Mutating a nanobody against a putative Streptomyces cell division protein

The target, a putative cell division protein from Streptomyces (possibly one domain of it): MIVVVSTAKRTFEMQLLLGPDDTVPVAGRFSYRSDRPYEVEVAFISRGHTVTTWVFARDLLLGGLCGEVGEGDVRVWPFRRPGEARRVHIELATVDSLCELSVRATELTAWLEQTAAIVAPGEEGRYLDLDDQLARLLTGKY

The starting nanobody, numbered sequentially along its chain: QVQLQESGGGLVQAGGSLRLSCAASGNSDLLYRMGWYRQAPGKEREFVAAINSDGITDYADSVKGRFTISRDNAKNTVYLQMNSLKPEDTAVYYCASFFGRYWGQGTQVTVSS

The two are predicted to dock like this:
Amino acid sequence: MIVVVSTAKRTFEMQLLLGPDDTVPVAGRFSYRSDRPYEVEVAFISRGHTVTTWVFARDLLLGGLCGEVGEGDVRVWPFRRPGEARRVHIELATVDSLCELSVRATELTAWLEQTAAIVAPGEEGRYLDLDDQLARLLTGKY
Amino acid sequence: QVQLQESGGGLVQAGGSLRLSCAASGNSDLLYRMGWYRQAPGKEREFVAAINSDGITDYADSVKGRFTISRDNAKNTVYLQMNSLKPEDTAVYYCASFFGRYWGQGTQVTVSS
Repeated sequence: MIVVVSTAKRTFEMQLLLGPDDTVPVAGRFSYRSDRPYEVEVAFISRGHTVTTWVFARDLLLGGLCGEVGEGDVRVWPFRRPGEARRVHIELATVDSLCELSVRATELTAWLEQTAAIVAPGEEGRYLDLDDQLARLLTGKY
Repeated sequence: QVQLQESGGGLVQAGGSLRLSCAASGNSDLLYRMGWYRQAPGKEREFVAAINSDGITDYADSVKGRFTISRDNAKNTVYLQMNSLKPEDTAVYYCASFFGRYWGQGTQVTVSS
């Protein structure tokens, strides 16, 4: 049986917060796959190569468009300064530090619609491969 | 929980106009983004248009310039003004919230040539 995996990938210019008015641009490549329908992968890229990669629930991004949500080491919330476009903020917690980045809400929303066209929210269970899920669990991966 | 109820579907000739309405109730976070999807017989559900509670809109390329989505936050009601209708627009139109996690029962739009 041939299994077709559908993907959506998009690279965003994100802003890494270094201080109250001090940000630097960072490229973030967001990836979604139908064979892992609950999660998104974000690769942070500098000078053409990946510096680090995070995997977390798509539901965090969906919920984070409208209010603060969090799970484990990831927190997501919307924010808008008066007169500016709405952004989505993502806080990533490591052992040693917190990292906060933001992306334009309109760009993230458009990409999330592409992911919803691949696997509709609420329909993720139709795309699970149980044997693959058990293998990932037994090897210590999600 | 979310309840969505569509109205305004019907039969119209090509080039005509139709206005759909969707009355919504439920958890306000789940109603932040509301919109319309459509499904023609034998085809997958297709995104049409969406609007966030802060007024940001999105449209599918196939309807851009012909359809206008709007929202009355006080009534929790979303409208889809469909102009310059084509036979290709024939489908069941579903009101939806939260990127399609919640759907209404659908309303038929039929465009005859």

All structures and changes in binding described here are computed predictions, not measurements.

1. Can lysine stand in for arginine in the binder's CDR1? Arg33Lys replaces a residue that lies against the target's Thr109 and forms a salt bridge with its Glu113. Predicted binding is far weaker than for the parent, here the starting design, and no reliable pose emerges. Lysine keeps the charge, so arginine's reach and broad, hydrogen-bonding tip probably matter too.

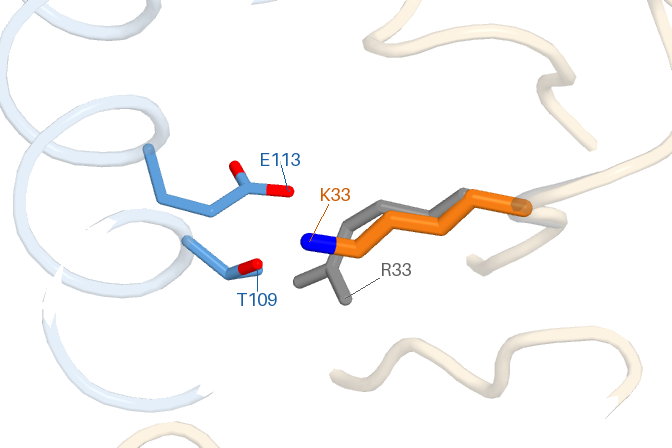
Arg33Lys laid onto the parent's pose near Thr109 and Glu113, with the old side chain gray, the new one orange and target residues blue. Here and below, any dashes link polar atoms that lie close in one sampled model; some don't hold up in repeat predictions, and the text doesn't count them.

2. What about placing an arginine one position earlier? Tyr32Arg removes a ring that rests on the target's Leu65, Cys66 and Arg86. This is expected to reduce affinity sharply, and the binder's placement becomes uncertain. A positive charge is likely ill-suited to a nonpolar patch with a target arginine beside it.

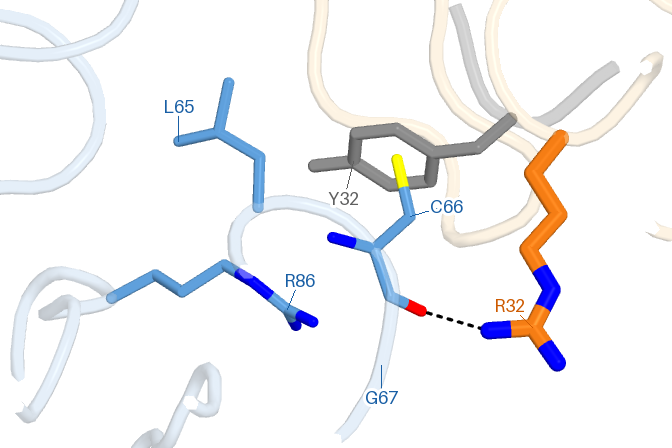
Tyr32Arg with the target's Leu65, Cys66, Gly67 and Arg86.

3. What happens when two charged residues become methionine? Asp29Met changes a CDR1 residue touching the target's Cys66, while Arg101Met changes a CDR3 residue that pairs with the target's Asp59 and leans on Pro121. The variant is predicted to bind worse and has no dependable pose. Losing the positive charge near Asp59 may contribute, but this step cannot separate the mutations.

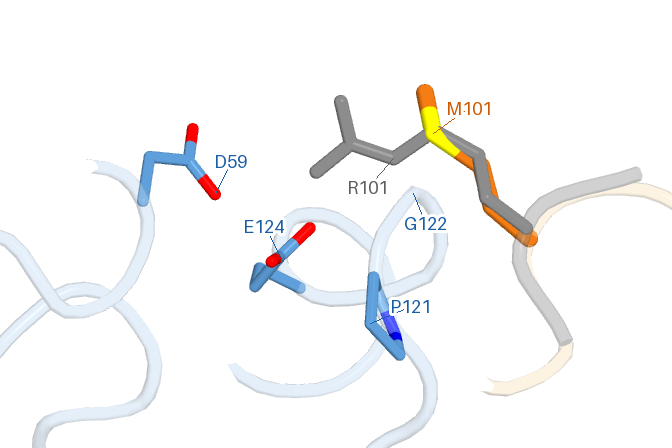
Arg101Met with the target's Asp59, Pro121, Gly122 and Glu124.

4. How does an aromatic ring compare with an acid in CDR2? Asp54Tyr replaces the binder's salt-bridge partner for the target's Arg86. The mutation is predicted to be very harmful, leaving the complex poorly defined. Tyrosine can lie against arginine, but it is bulkier than aspartate and uncharged, so this spot appears to favor the small acid.

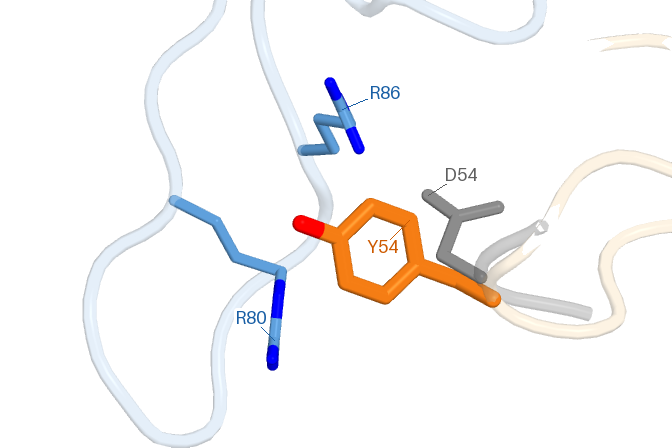
Asp54Tyr laid onto the parent's pose near the target's Arg80 and Arg86.

5. What if two hydrophobic residues turn polar? Ile56Thr alters the CDR2 contact with the target's Thr106. Phe99Lys replaces a CDR3 ring nestled among the target's Leu62, Leu65, Thr109, Leu112, Glu113 and Pro121. Predicted binding is much weaker, with no trustworthy pose. Burying a charge among leucines is a plausible cause, though the threonine may share the blame.

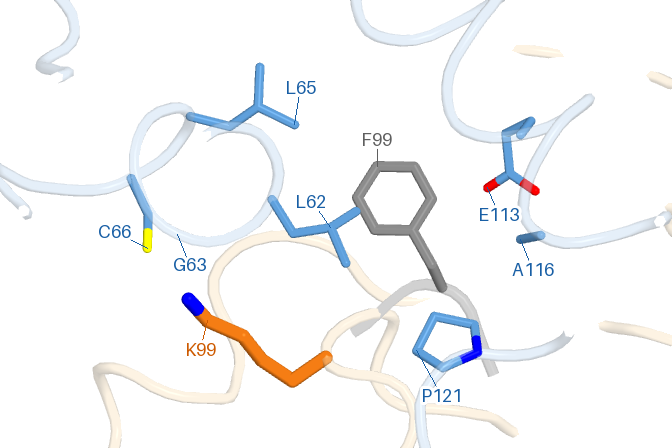
Phe99Lys laid onto the parent's pose, with target residues including Leu62, Leu65, Glu113 and Pro121.

6. How does an acid fare in that pocket? Phe99Glu replaces the same ring, and Arg33Lys again changes the binder's partner for the target's Glu113. The pair is expected to reduce affinity, and no clear binding mode appears. Glutamate would probably face both nonpolar walls and the like charge of Glu113. The setback is smaller than for Arg33Lys alone, a difference left unexplained without a reliable structure.

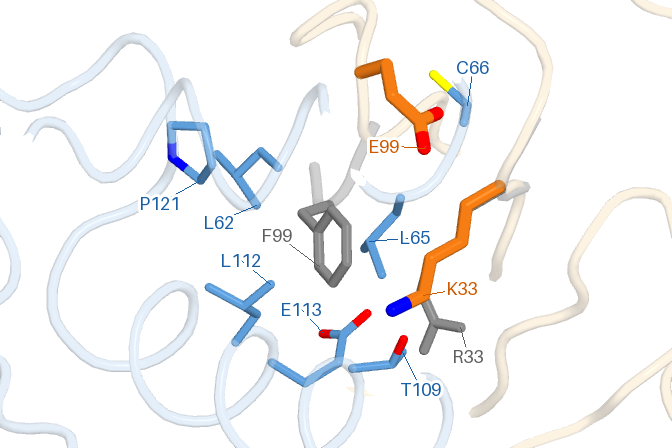
Phe99Glu and Arg33Lys laid onto the parent's pose, with target residues including Leu62, Leu65, Thr109 and Glu113.

7. What does methionine at binder position 29 do with a different companion? Asp29Met again replaces the acid beside the target's Cys66, now with Leu31Ile, at a CDR1 position with no lasting target contact. Predicted binding is stronger, and this variant becomes the parent. Met29 touches Gly63 as well as Cys66, while Ile31 stays off the target. Elsewhere, the binder's Ile56 reaches Ala105 and its Asp54 settles against Arg86, while its Arg33 loses some close contact with Glu113 but keeps the salt bridge. Methionine plausibly suits this nonpolar surface better than aspartate, although Ile31 could help by shaping the loop.

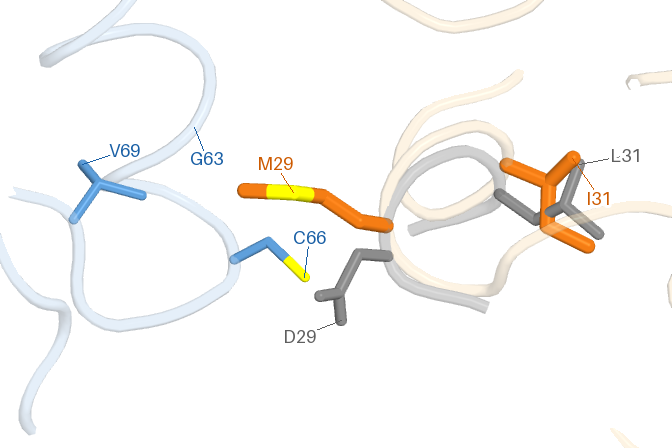
Asp29Met and Leu31Ile with the target's Gly63, Cys66 and Val69.

8. Would a flexible hydrophobic side chain serve in the pocket? Phe99Met replaces the binder's ring, which in this parent also touches the target's Ala116. The variant is predicted to bind far worse and cannot be placed with confidence. Nonpolar character alone seems insufficient; the pocket probably favors the flat, rigid shape of phenylalanine.

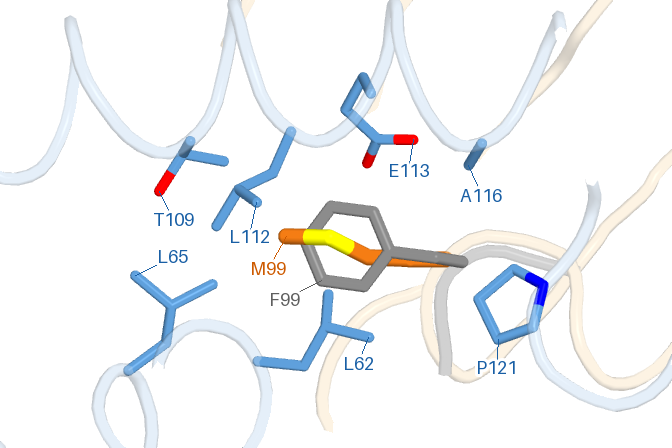
Phe99Met with target residues including Leu62, Leu65, Leu112 and Ala116.

9. What comes of two conservative swaps? Tyr32Phe removes the hydroxyl from a residue that touches the target's Leu65 and Cys66 and now hydrogen-bonds to the Leu65 backbone. Arg101Lys shortens a residue that pairs with the target's Asp59 and lies along Pro121 and Gly122. Together they are expected to enhance affinity, and both pass into the parent. Phe32 and Lys101 keep their packing partners, but the hydrogen bond and salt bridge are gone. Those bonds seem dispensable, yet the contacts neither explain the gain nor show which mutation supplies it.

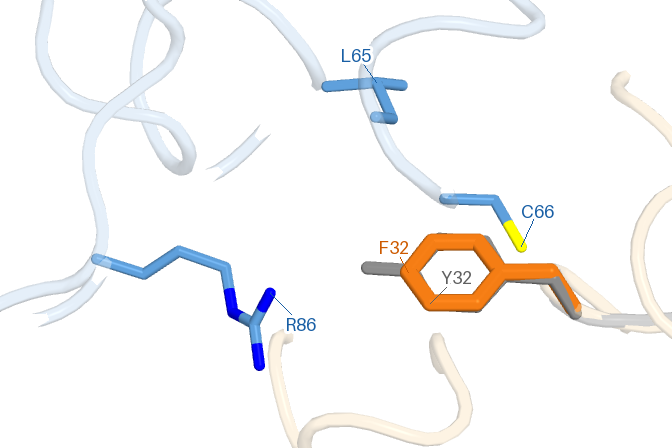
Tyr32Phe with the target's Leu65, Cys66 and Arg86.

10. Can aliphatic side chains do the work of two binder rings? Phe32Ile changes the contact with the target's Leu65 and Cys66, and Phe99Met changes the residue in the leucine-lined pocket. Predicted binding is far weaker, and the pose is unresolved. Phe99Met was already very costly alone, so this says little about isoleucine.

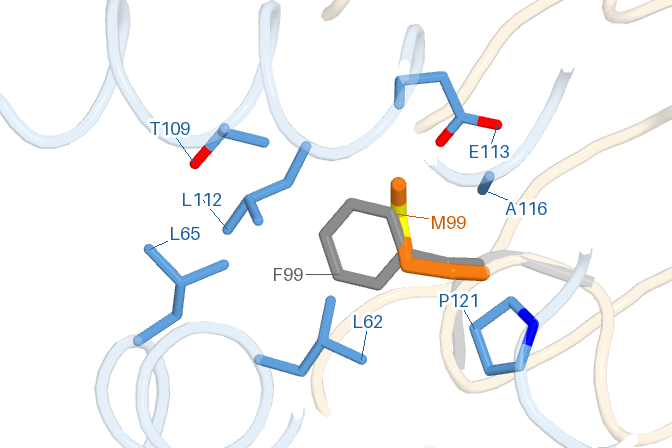
Phe99Met laid onto the parent's pose, with target residues including Leu62, Leu65 and Leu112.

11. What if one loop gains bulk while another loses it? Ser28Phe enlarges a CDR1 residue that only grazes the target's Cys66, and Ile56Ser shrinks the CDR2 residue resting on its Ala105 and Thr106. The combination is predicted to be strongly harmful, with no convincing placement. Serine may give up useful nonpolar contact, or the new ring may disturb CDR1; neither is tested alone.

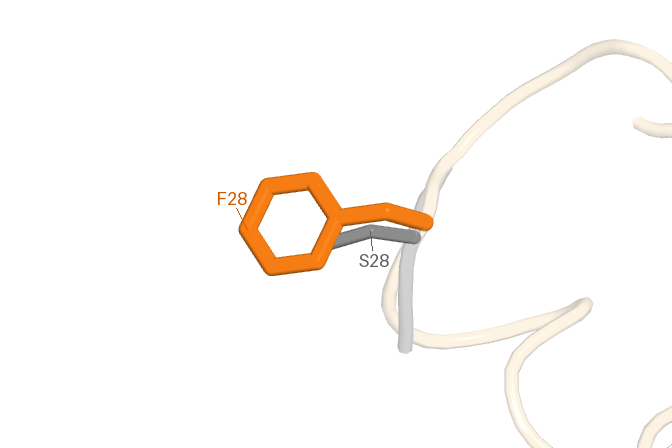
Ser28Phe laid onto the parent's pose, with no target residue near enough to be drawn.

12. What does lysine do in the pocket on its own? Phe99Lys replaces the binder's ring between the target's leucines and Glu113, with nothing else changed. It is expected to reduce affinity greatly, and again no credible pose forms. Any attraction to Glu113 apparently cannot repay losing the ring and burying a charge.

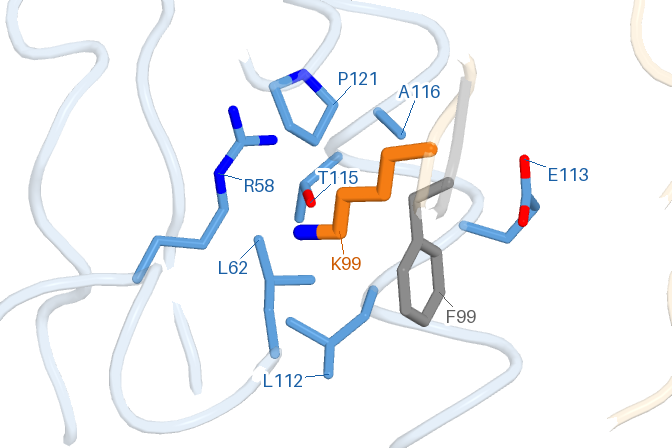
Phe99Lys laid onto the parent's pose, with target residues including Arg58, Leu62, Leu112 and Glu113.

13. Can bulk be shifted from one binder position to another? Phe32Trp enlarges the ring on the target's Leu65 and Cys66, while Phe99Val shrinks the pocket residue. The variant is predicted to bind much worse, and its position is uncertain. Valine probably leaves the pocket underfilled, so tryptophan cannot be judged separately.

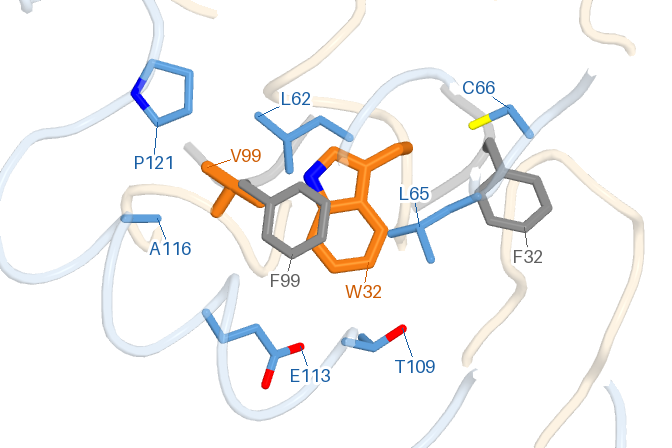
Phe99Val and Phe32Trp with target residues including Leu62, Leu65, Cys66 and Ala116.

14. What if the pocket residue stays aromatic but gains a hydroxyl? Phe99Tyr makes that change, alongside Ile56Gln at the binder's contact with the target's Ala105 and Thr106. Predicted binding is much weaker, without a settled pose. The hydroxyl may lack room or a partner among the leucines, but the polar glutamine could also be responsible.

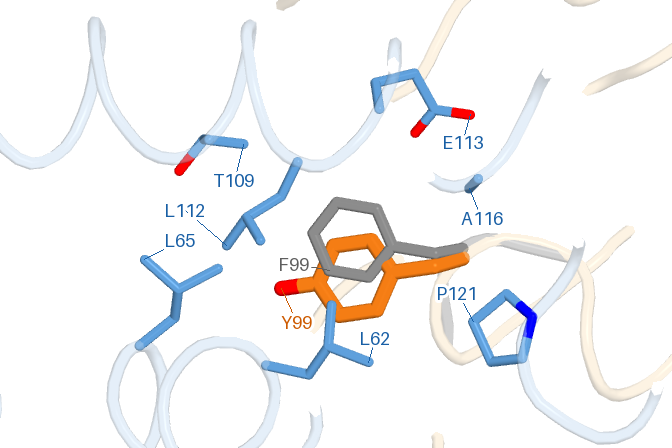
Phe99Tyr laid onto the parent's pose, with target residues including Leu62, Leu65, Leu112 and Pro121.

15. How does isoleucine behave at binder position 32 by itself? Phe32Ile replaces the ring on the target's Leu65 and Cys66. The mutation is predicted to be harmful, and the binder shifts. Ile32 leaves Leu65 and touches Gly63, Cys66 and Gly67. The binder's Arg33 and Asn52 now meet Cys66, and its Phe98 meets Asp59, but its Met29 leaves Cys66, and both Arg33 and the framework's Tyr37 lose their bonds to Glu113. The ring likely helps hold the orientation that those bonds need.

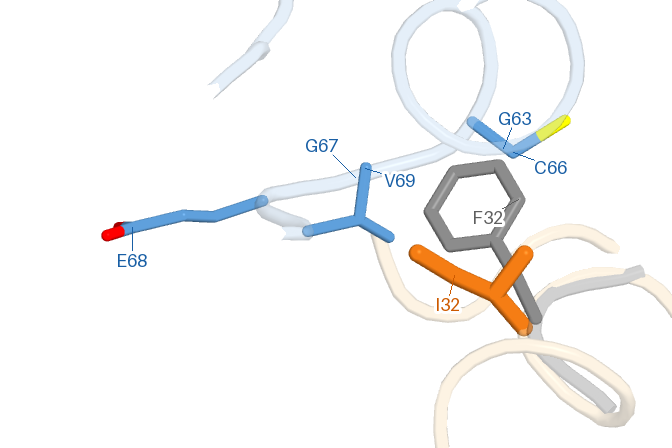
Phe32Ile, with the old binder laid onto the new pose, near the target's Gly63, Cys66, Gly67, Glu68 and Val69.

16. What does a large ring do where contact is light? Asn52Phe changes a CDR2 residue that just brushes the target's Thr109. This is expected to reduce affinity substantially, and no reliable complex results. Light contact need not mean spare room: the ring may crowd the interface or unsettle the loop.

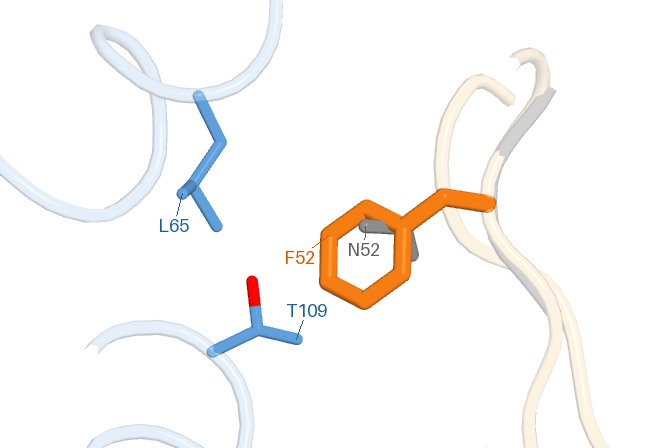
Asn52Phe laid onto the parent's pose near the target's Leu65 and Thr109.

17. How is a hydroxyl received next door to the pocket residue? Phe98Tyr modifies a CDR3 ring lying against the target's Leu62. The variant is predicted to bind better and becomes the parent. Tyr98 keeps that contact and adds no new one, so the contacts do not explain the gain. Perhaps this position is exposed enough to accommodate a polar tip.

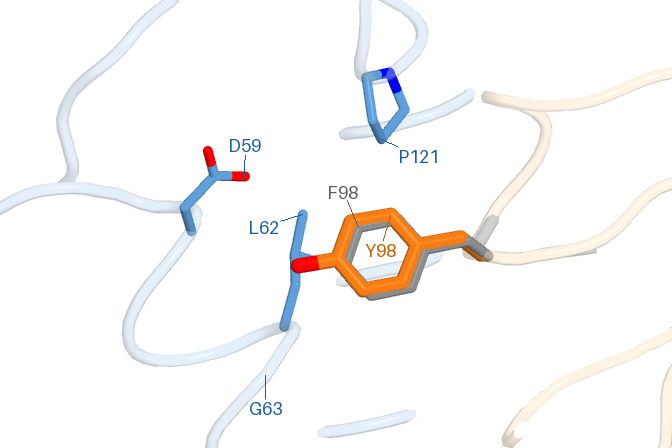
Phe98Tyr with the target's Asp59, Leu62, Gly63 and Pro121.

The best design carries Asp29Met, Leu31Ile, Tyr32Phe, Phe98Tyr and Arg101Lys. Its modelled interface is confident, and its predicted binding is far stronger than that of the starting nanobody.

Its sequence: QVQLQESGGGLVQAGGSLRLSCAASGNSMLIFRMGWYRQAPGKEREFVAAINSDGITDYADSVKGRFTISRDNAKNTVYLQMNSLKPEDTAVYYCASYFGKYWGQGTQVTVSS

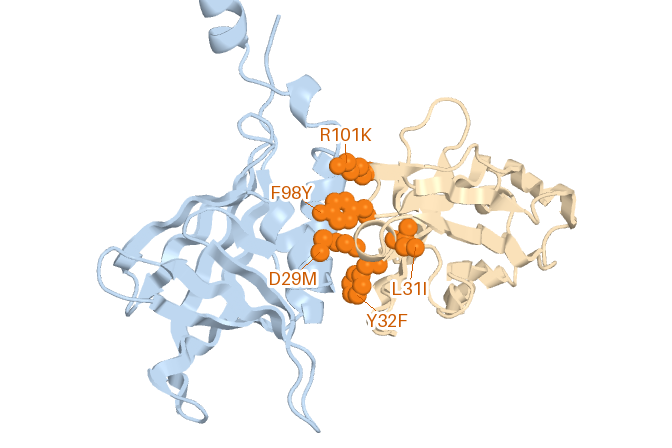
The final complex, with the target pale blue, the binder pale orange and the side chains that differ from the start as orange spheres.

What does this target want from a binder? The predictions favor phenylalanine at binder position 99, set between the target's helices among Leu62, Leu65, Thr109, Leu112, Glu113 and Ala116, with Pro121 alongside. Every variant replacing it is predicted to bind worse, though only methionine and lysine are tested alone. Around it, they favor an aromatic ring at 32 against the target's Leu65 and Cys66, tyrosine at 98 against Leu62, and methionine at 29, which in the final design spans Gly63, Cys66, Gly67 and Val69. Isoleucine at 56 covers the target's Ala105 and Thr106, though it is never mutated alone.

Two polar anchors complete the favored interface: the binder's Arg33, supported by the framework's Tyr37 and Phe47, holds the target's Glu113, and the binder's Asp54 pairs with the target's Arg86. Position 101 can take lysine and do without a salt bridge to Asp59. The predictions argue against charge or loss of the ring at 32 and 99, a bulky ring at 52 or 54, and lysine in place of Arg33.